# Fitting an antibody to a bacterial plasmid stabilization protein

How does an antibody grip a surface that is both greasy and charged? This site on a bacterial plasmid stabilization protein sets alanine-rich helices and aromatic rings beside a glutamate and a loop of lysines. A binder must cover the nonpolar parts without burying charges unpaired.

The target sequence is: MTYRVVFAPEAEAQLIDLYRFIAEAAAPSIAAAYTEAIIRSCETLAHFPQRGIARDDIRPGLRMTHFKKKTMIAYSIMDETVAVIGIFYGGQDYGALLGGT

The starting antibody Fv is: VH: EVQLVQSGAEVKKPGASVKVSCKASGYTFTDYSMHWVRQAPGQGLEWIGGILALNGTPKYRQKFQGRVTMTADTSTSTVYMELSSLRSEDTAVYYCARLALDEEDLDLHFAFDVWGQGTLVTVSS VL: DVQVTQSPSSLSASVGDRVTITCRSSQSLTDSPEPIGLSWYLHKPGKAPQLLIYEISNRASGVPDRFSGSGSGTDFTLTISSLQPEDFATYYCMQASVHLSTFGQGTKVEIK

Predicted structure:
Amino acid sequence: MTYRVVFAPEAEAQLIDLYRFIAEAAAPSIAAAYTEAIIRSCETLAHFPQRGIARDDIRPGLRMTHFKKKTMIAYSIMDETVAVIGIFYGGQDYGALLGGT
Amino acid sequence: EVQLVQSGAEVKKPGASVKVSCKASGYTFTDYSMHWVRQAPGQGLEWIGGILALNGTPKYRQKFQGRVTMTADTSTSTVYMELSSLRSEDTAVYYCARLALDEEDLDLHFAFDVWGQGTLVTVSS
Amino acid sequence: DVQVTQSPSSLSASVGDRVTITCRSSQSLTDSPEPIGLSWYLHKPGKAPQLLIYEISNRASGVPDRFSGSGSGTDFTLTISSLQPEDFATYYCMQASVHLSTFGQGTKVEIK
């Protein structure tokens, strides 16, 4: 069974903001490569969505996985859908951000 | 080997301009931004600004806005910083520095990992 | 503008001493919606600055493990667990975003 992967509006906004941050600090090609790689990593959750770490301590139903060294992907599983609800880059305090929503 | 090699020392009079070069080698020049930092005698490090190597887009500390111009030449992998209307307090060692990017992970570290050797600019009457 | 203040401005120490330098920023790193980095540099007269620590606690390549960084929010610390002769230098913290990089005023570590 293959799950459908969707991005919540907040996660889409975070990807756009991350693209802008990297493009302004380095280059558009680096920004594109990094953000596209994040998207492809999220899409792999379609095949094994349970691989992330359950973080019900932060938010009921929350799962977390990482992308490379400094990006955390927050998602939840419902029916046949994986909903990516957050993309956190660098030293962002994702625990506080997710716990307060 | 990643290297940043700067142009030689300069002696200038007040009111003149100086242009310092920074030639990069050993990495993909257009993937990084380049920054300029100075240290006046007896003072700490001071960030002046930075430039995206690919498209030449600069950002300057407000203190230097209007007196500094940064440019990039991708054909020679060289960044330039020009400081105009020089004053005696502009006497300093000027460094170029690369913003760190982990090329394997494409992670930005928001730190300067490679520095040029420095260029002494002396402004004296 | 962001202000970054180091403490102390200078200190005297002997080889083998534990040295602690603090850095305080006017802007919180953990409450910012944008990525912000905190890094530490070593600077000796006549030489280029050298990156020691990036993103609060990560040692740069080739940096000995006696150097460590910690902190959160607005308060950050560089620790040298056992000072060596080559460690007598001026140390700087820097806070950086995509828009602005700001150095602390520096901390000179002198031989006692």

All structures and binding outcomes here come from computed models of the interface, and none is measured. Numbering is sequential along each chain. Binder residues carry VH or VL, and all others belong to the target. Each design is built from, and compared with, the best so far, called the incumbent.

## The helical face and its flanks

Would you estimate that VH Glu104Leu + VH Leu106Val + VL Glu55Ile strengthens, weakens or preserves binding? It weakens binding, by this prediction. In the incumbent, VH Glu104 grazes Lys68, VH Leu106 rests against Ile30, Ala33 and Tyr34, and VL Glu55 forms a salt bridge with Lys70. Removing that charge pair or shortening the leucine could each be costly, but the design yields no reliable structure, and its edits cannot be separated.

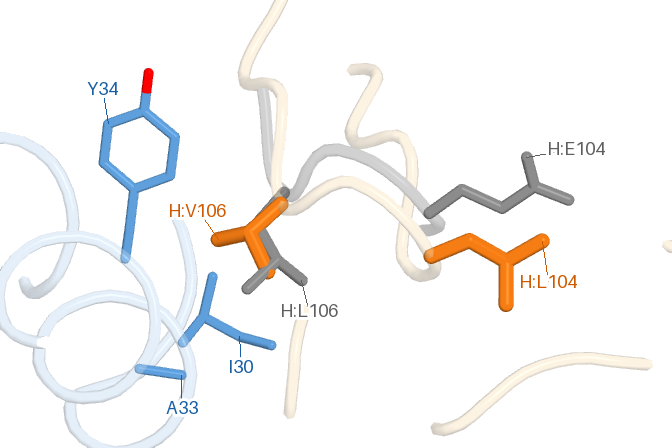
VH Leu106Val + VH Glu104Leu is shown with target Ile30, Ala33 and Tyr34, with old side chains gray, new ones orange and target residues blue. Dashes in these pictures mark polar contacts in a single prediction; the description keeps to bonds found in a majority of the models.

What verdict would you give VH Leu52Tyr? Very unfavourable: predicted binding falls sharply. The leucine, in CDR-H2, lies against Glu24, Ala25 and Ala26. The tyrosine cannot be placed with confidence, but alanines let a partner come close to the backbone, so there is probably little room for a ring.

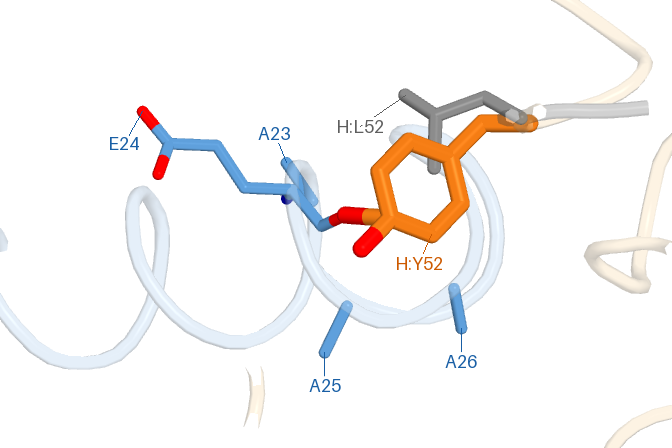
VH Leu52Tyr is shown with target Ala23, Glu24, Ala25 and Ala26.

Does VH Asp31Ile + VH Leu106Trp gain or lose affinity against the incumbent? It loses predicted affinity. Both original residues touch Ile30, one from CDR-H1 and the other from CDR-H3. More hydrophobic bulk around an isoleucine sounds attractive, but it pays only if the shapes fit. No dependable model shows which edit is at fault.

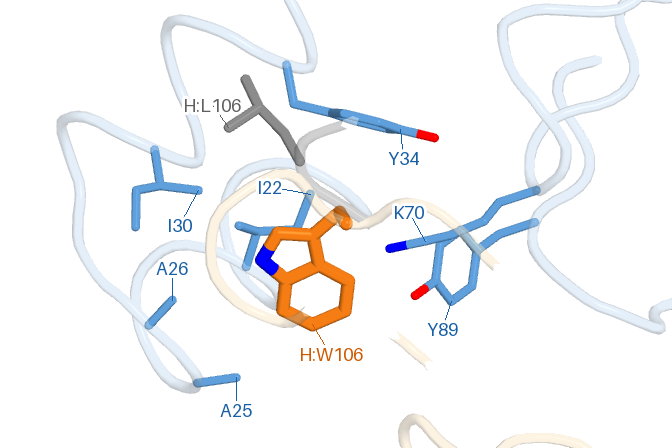
VH Leu106Trp is shown with target residues including Ile22, Ile30 and Tyr34.

Does VH Asp31Asn improve recognition of the target? Yes, predicted recognition improves, and this design becomes the incumbent. Asparagine keeps the contact with Ile30, while new packing appears between VH Asp107 and Tyr34, VH Leu108 and Ala26, and VL Val98 and Ala25. A neutral amide of nearly the same shape probably costs less than a carboxylate to shield from water beside Ile30.

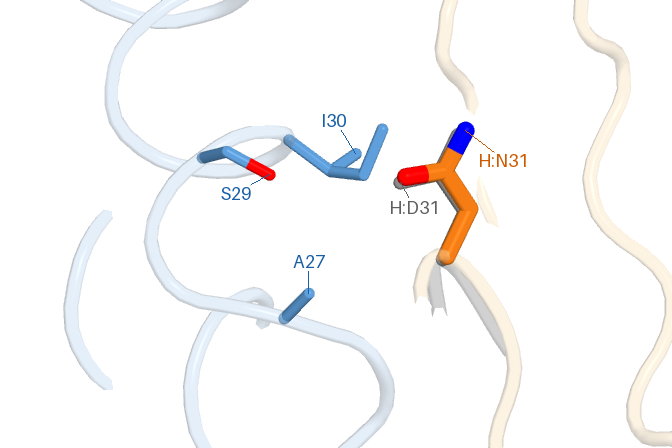
VH Asp31Asn is shown with target Ala27, Ser29 and Ile30.

## The lysine loop and nearby aromatic rings

Is VH Leu99Met + VH Asp105Trp + VL His99Tyr better, worse or the same for binding? Far worse, as modelled. In the incumbent, VH Leu99 sits against Ala25, VH Asp105 skims Tyr34, Lys68 and Lys69, and VL His99 just reaches Glu24. Each replacement is longer or bulkier, so crowding is plausible, but there is no trustworthy structure to locate it.

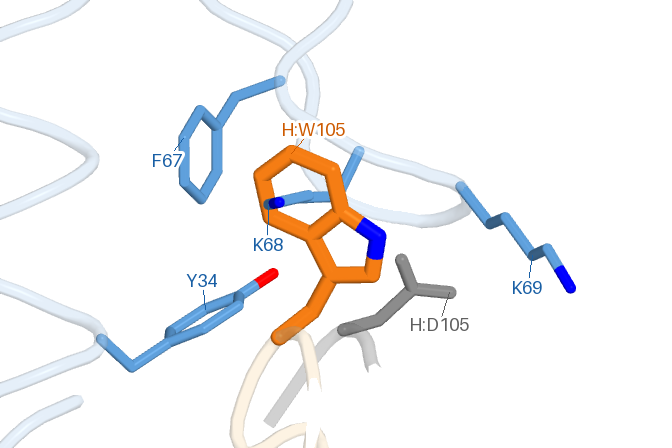
VH Asp105Trp, laid onto the earlier design's pose, is shown with target Tyr34, Phe67, Lys68 and Lys69.

Does VH Asp107Tyr + VL Glu34Leu affect binding? It seems to: computed binding weakens. VH Asp107 hydrogen-bonds to Tyr34, whereas the tyrosine gives up that bond and lies against Lys70, Tyr89 and Gly90. Lys70 also loses its hydrogen bond with the VH Leu108 backbone and its packing with VL Glu55. VL position 34 touches Phe21 either way, so the disturbed polar network is the likelier cause, though neither edit is isolated.

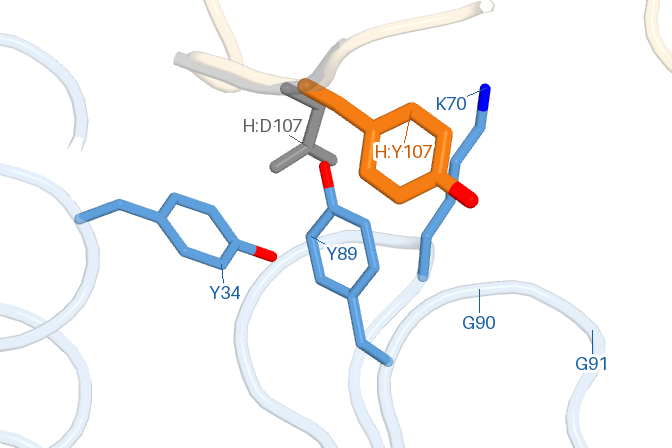
VH Asp107Tyr is shown with target Tyr34, Lys70, Tyr89 and Gly90.

## Around the alanine-rich turn

Do you expect VH Asn31Met to strengthen, weaken or preserve binding? It weakens binding greatly, by this estimate. The asparagine rests on Ile30, and the methionine design has no reliable placement. This position appears to suit a compact polar group more than a long hydrophobic one, despite its nonpolar neighbour.

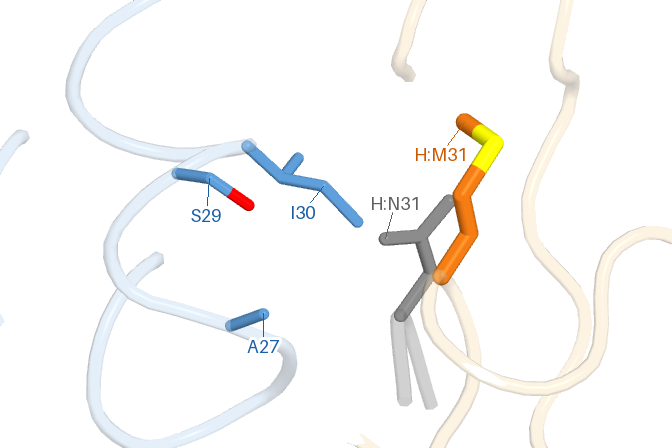
VH Asn31Met is shown with target Ala27, Ser29 and Ile30.

How would you judge VH Asn31Ile + VL Pro33Gln? Strongly unfavourable: modelled binding drops a long way. The edits put a branched hydrocarbon beside Ile30 and remove a CDR-L1 proline whose backbone hydrogen-bonds to Gln92. The new contacts are uncertain. The result fits a dislike of hydrophobic residues at VH position 31, although the VL edit may contribute.

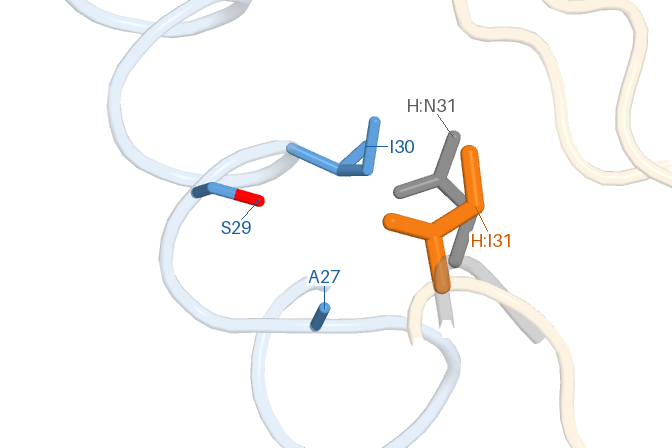
VH Asn31Ile is shown with target Ala27, Ser29 and Ile30.

Is affinity gained or lost with VH Leu108Phe? It is lost, according to the prediction. This CDR-H3 leucine nestles among Ile22, Ala25 and Ala26 while its backbone bonds to Lys70. Phenylalanine keeps the hydrophobic character, so its larger, rigid ring is the likely difficulty, though no confident model confirms that.

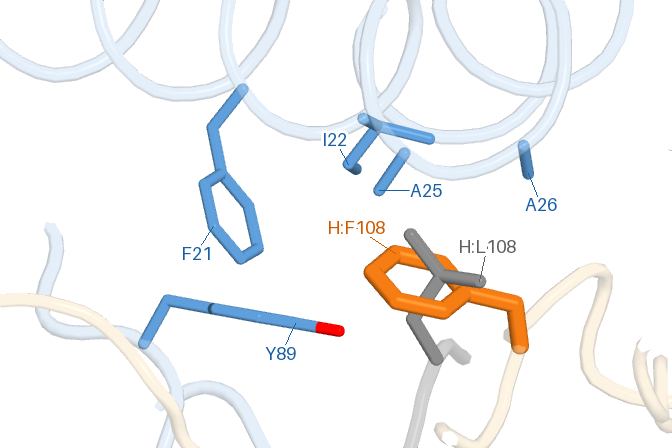
VH Leu108Phe is shown with target Phe21, Ile22, Ala25, Ala26 and Tyr89.

Does VH Asn31Met + VH Leu52Phe + VL Pro33Thr confer better recognition? No, predicted recognition is far worse. The original residues meet Ile30, the Glu24 to Ala26 stretch and Gln92, respectively, and their replacements cannot be reliably positioned. The methionine is already damaging alone, and the phenylalanine echoes the earlier tyrosine, so little can be concluded about the threonine.

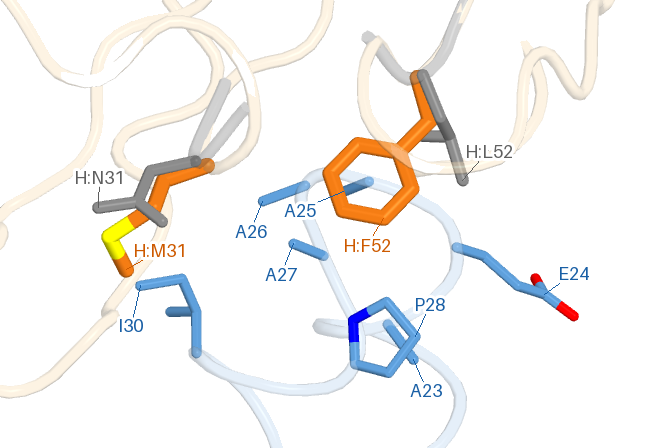
VH Leu52Phe + VH Asn31Met, laid onto the earlier design's pose, is shown with target Ala23 to Pro28 and Ile30.

Is VH Leu54Thr better than the incumbent, worse or the same? Better, by prediction, and it becomes the incumbent. The CDR-H2 leucine only brushes Ala27 and Pro28, whereas threonine settles against Ala27, although VH Leu108 and VL Val98 lose their packing with Ala25. A short, partly polar side chain may suit this turn by making contact while leaving less hydrocarbon exposed to water.

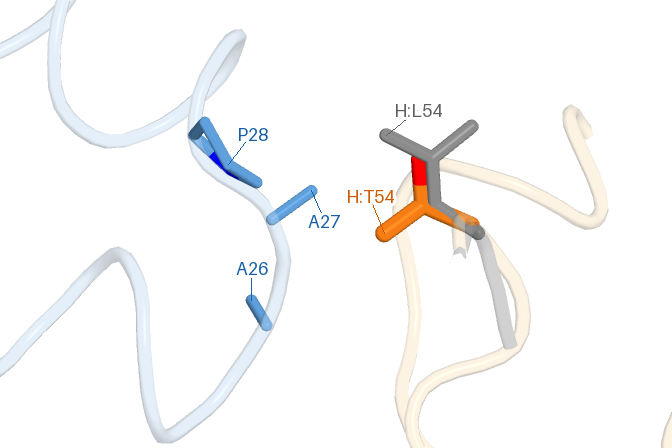
VH Leu54Thr is shown with target Ala26, Ala27 and Pro28.

Does VH Thr30Ile + VH Lys59His make a difference to binding? Apparently so: predicted binding weakens. Before and after, VH position 30 hardly reaches Ala27 and VH position 59 hardly reaches Glu24. Ala25 loses VH Leu52 but regains VH Leu108 and VL Val98, and VL His99 gains a hydrogen bond to Glu24. These contacts do not explain the decline, though losing a positive charge near Glu24 might.

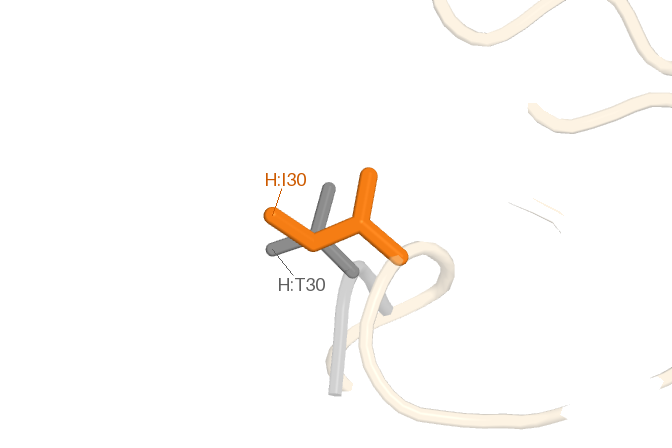
VH Thr30Ile is shown with no target residue close enough to be drawn.

What is your estimate for VH Leu52Ser: stronger, weaker or unchanged binding? Weaker, as computed. Serine trades the leucine's packing along Glu24, Ala25 and Ala26 for a hydrogen bond to the Ala26 backbone. VH Leu108 and VL Val98 return to Ala25, but VH Thr54 loses its packing with Ala27, as does VH Asp105 with Lys68. The new bond seemingly cannot repay the lost nonpolar contact.

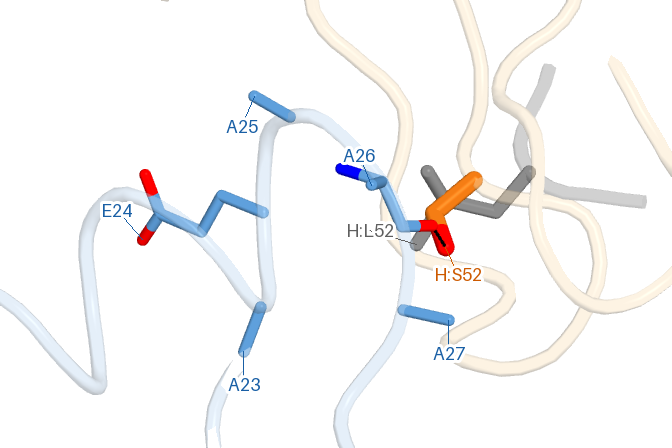
VH Leu52Ser is shown with target Ala23 to Ala27.

## CDR-H3 and its neighbouring loops

What is your verdict on VH Asp107Glu + VH Leu108Val? Highly favourable: predicted binding rises greatly, and both edits enter the incumbent. Glutamate keeps the Tyr34 hydrogen bond and the Lys70 contact, adds packing with Tyr34 and Lys69, and bonds to the backbone of Lys69 and Lys70. Its extra methylene plausibly supplies the reach. Valine touches Ala25 where leucine touches Ile22, and its backbone bonds to Tyr89 as well as Lys70, while VH Leu106 lets go of Ala33. The credit belongs to the pair, since neither edit is tested alone.

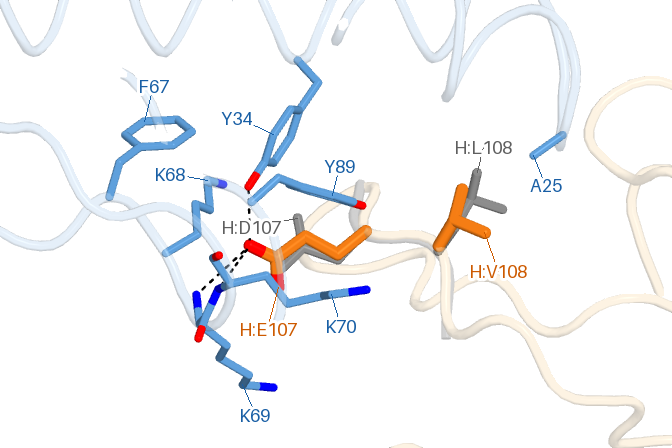
VH Asp107Glu + VH Leu108Val is shown with target Ala25, Tyr34, Lys69, Lys70 and Tyr89.

Does VH Leu106Pro + VH Phe110His + VL Glu34Arg gain or lose affinity? It loses a great deal, as modelled. Proline merely grazes Ile30 and Tyr34, whereas the leucine sits against Ile30. Histidine meets Phe21 instead of the phenylalanine's Ala25, and arginine gives up the glutamate's packing with Phe21, only skimming it and Asp17. The salt bridge from VH Asp105 to Lys69 goes, as does the packing of VL Glu55 with Lys70. The loosening appears widespread, with no single edit to blame.

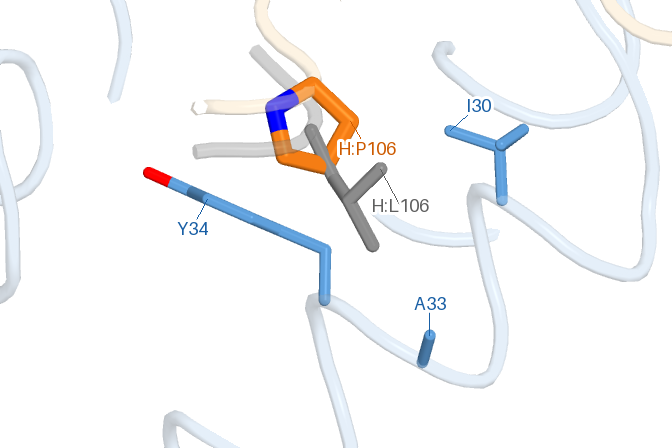
VH Leu106Pro is shown with target Ile30, Ala33 and Tyr34.

Is the target recognized better with VH Ser33Glu? No, computed recognition worsens sharply. This CDR-H1 serine hydrogen-bonds to the backbone of Ala25. No reliable structure emerges, but glutamate is longer, charged and unable to donate a hydrogen bond as a hydroxyl can, all of which probably suit such close quarters poorly.

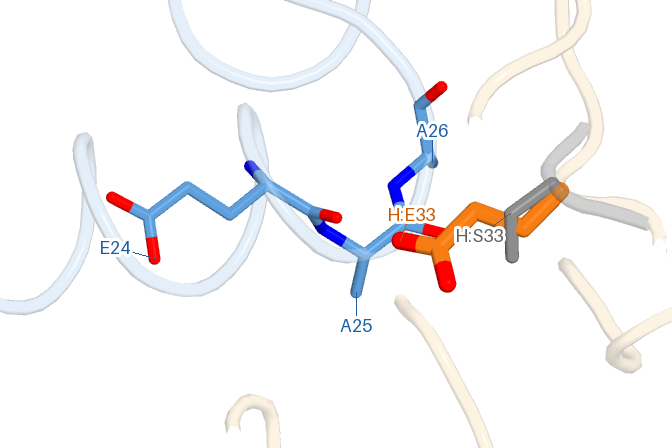
VH Ser33Glu, laid onto the earlier design's pose, is shown with target Glu24, Ala25 and Ala26.

Would you rate VH Leu52Val + VH Phe110Leu + VL Pro33Arg better, worse or the same? Better in predicted binding, and all three edits are carried forward. Valine keeps only Glu24 from the leucine's contacts, VH position 110 moves from Ala25 to Phe21, and arginine preserves the backbone bond to Gln92. VH Val108 gains Phe21 and Ile22, while VL Glu34 loses Phe21. Smaller hydrophobic residues may let CDR-H3 seat more closely, but each edit's share is unknown.

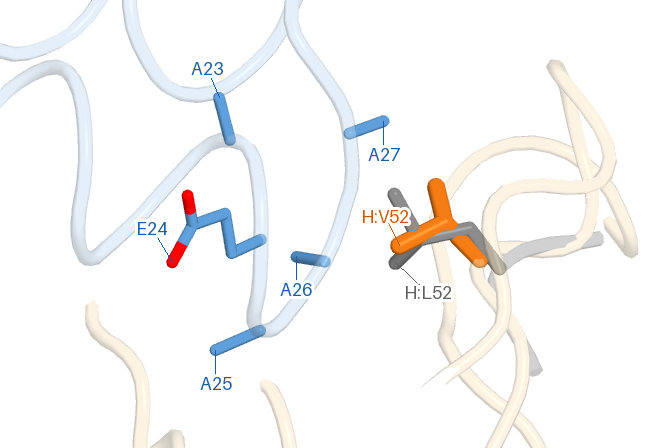
VH Leu52Val is shown with target Ala23 to Ala27.

Does VH Asp105Trp alter binding? It does not appear to: predicted binding is about the same, and the incumbent stays. Tryptophan exchanges salt bridges with Lys68 and Lys69 for packing against both, and its backbone bonds to Lys68. Also lost are the VH Asp102 salt bridge to Lys69, the VH Thr54 contact with Ala27 and the VL Ser32 backbone bond to Gln92. Gains and losses seem to cancel. This suggests that the earlier design containing this tryptophan suffers from its other edits, though the background differs.

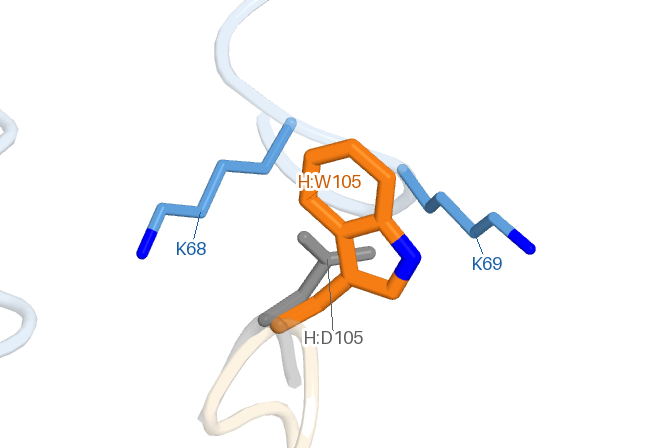
VH Asp105Trp is shown with target Lys68 and Lys69.

## The whole interface

The best design carries VH Asp31Asn + VH Leu52Val + VH Leu54Thr + VH Asp107Glu + VH Leu108Val + VH Phe110Leu + VL Pro33Arg. Its interface is modelled with confidence, and it is predicted to bind far better than the start.

Its sequence is: VH: EVQLVQSGAEVKKPGASVKVSCKASGYTFTNYSMHWVRQAPGQGLEWIGGIVATNGTPKYRQKFQGRVTMTADTSTSTVYMELSSLRSEDTAVYYCARLALDEEDLEVHLAFDVWGQGTLVTVSS VL: DVQVTQSPSSLSASVGDRVTITCRSSQSLTDSREPIGLSWYLHKPGKAPQLLIYEISNRASGVPDRFSGSGSGTDFTLTISSLQPEDFATYYCMQASVHLSTFGQGTKVEIK

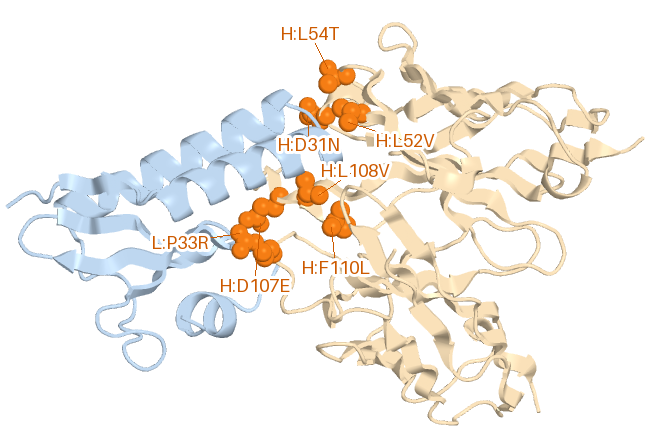
The final complex is shown with the target pale blue, the binder pale orange and side chains that differ from the start as orange spheres.

What does this target want from a binder? The predictions favour modestly sized aliphatic residues against its helices: VH Val108 and VH Leu110 on Phe21, VH Leu99 on Ala25, VH Leu101 and VH Leu106 on Ile30, and valine or leucine at VH position 52. Around the alanine-rich turn they favour compact, neutral polar residues, namely VH Asn31, VH Ser33 and VH Thr54.

At the lysine loop, the favoured design uses VH Glu107 to reach both Tyr34 and the loop's backbone, supported by salt bridges from VH Asp102 and VL Glu55. VH position 105 accepts either aspartate or tryptophan. Elsewhere, VH Lys59 pairs with Glu24, and the CDR-L1 backbone holds Gln92 and Asp93.

The predictions argue against aromatic rings at VH positions 52 and 108, serine at VH position 52, hydrophobic residues at VH position 31 and glutamate at VH position 33. More tentatively, because the evidence comes from combined edits, they favour leaving VH Leu106, VH Lys59 and VL Glu55 in place.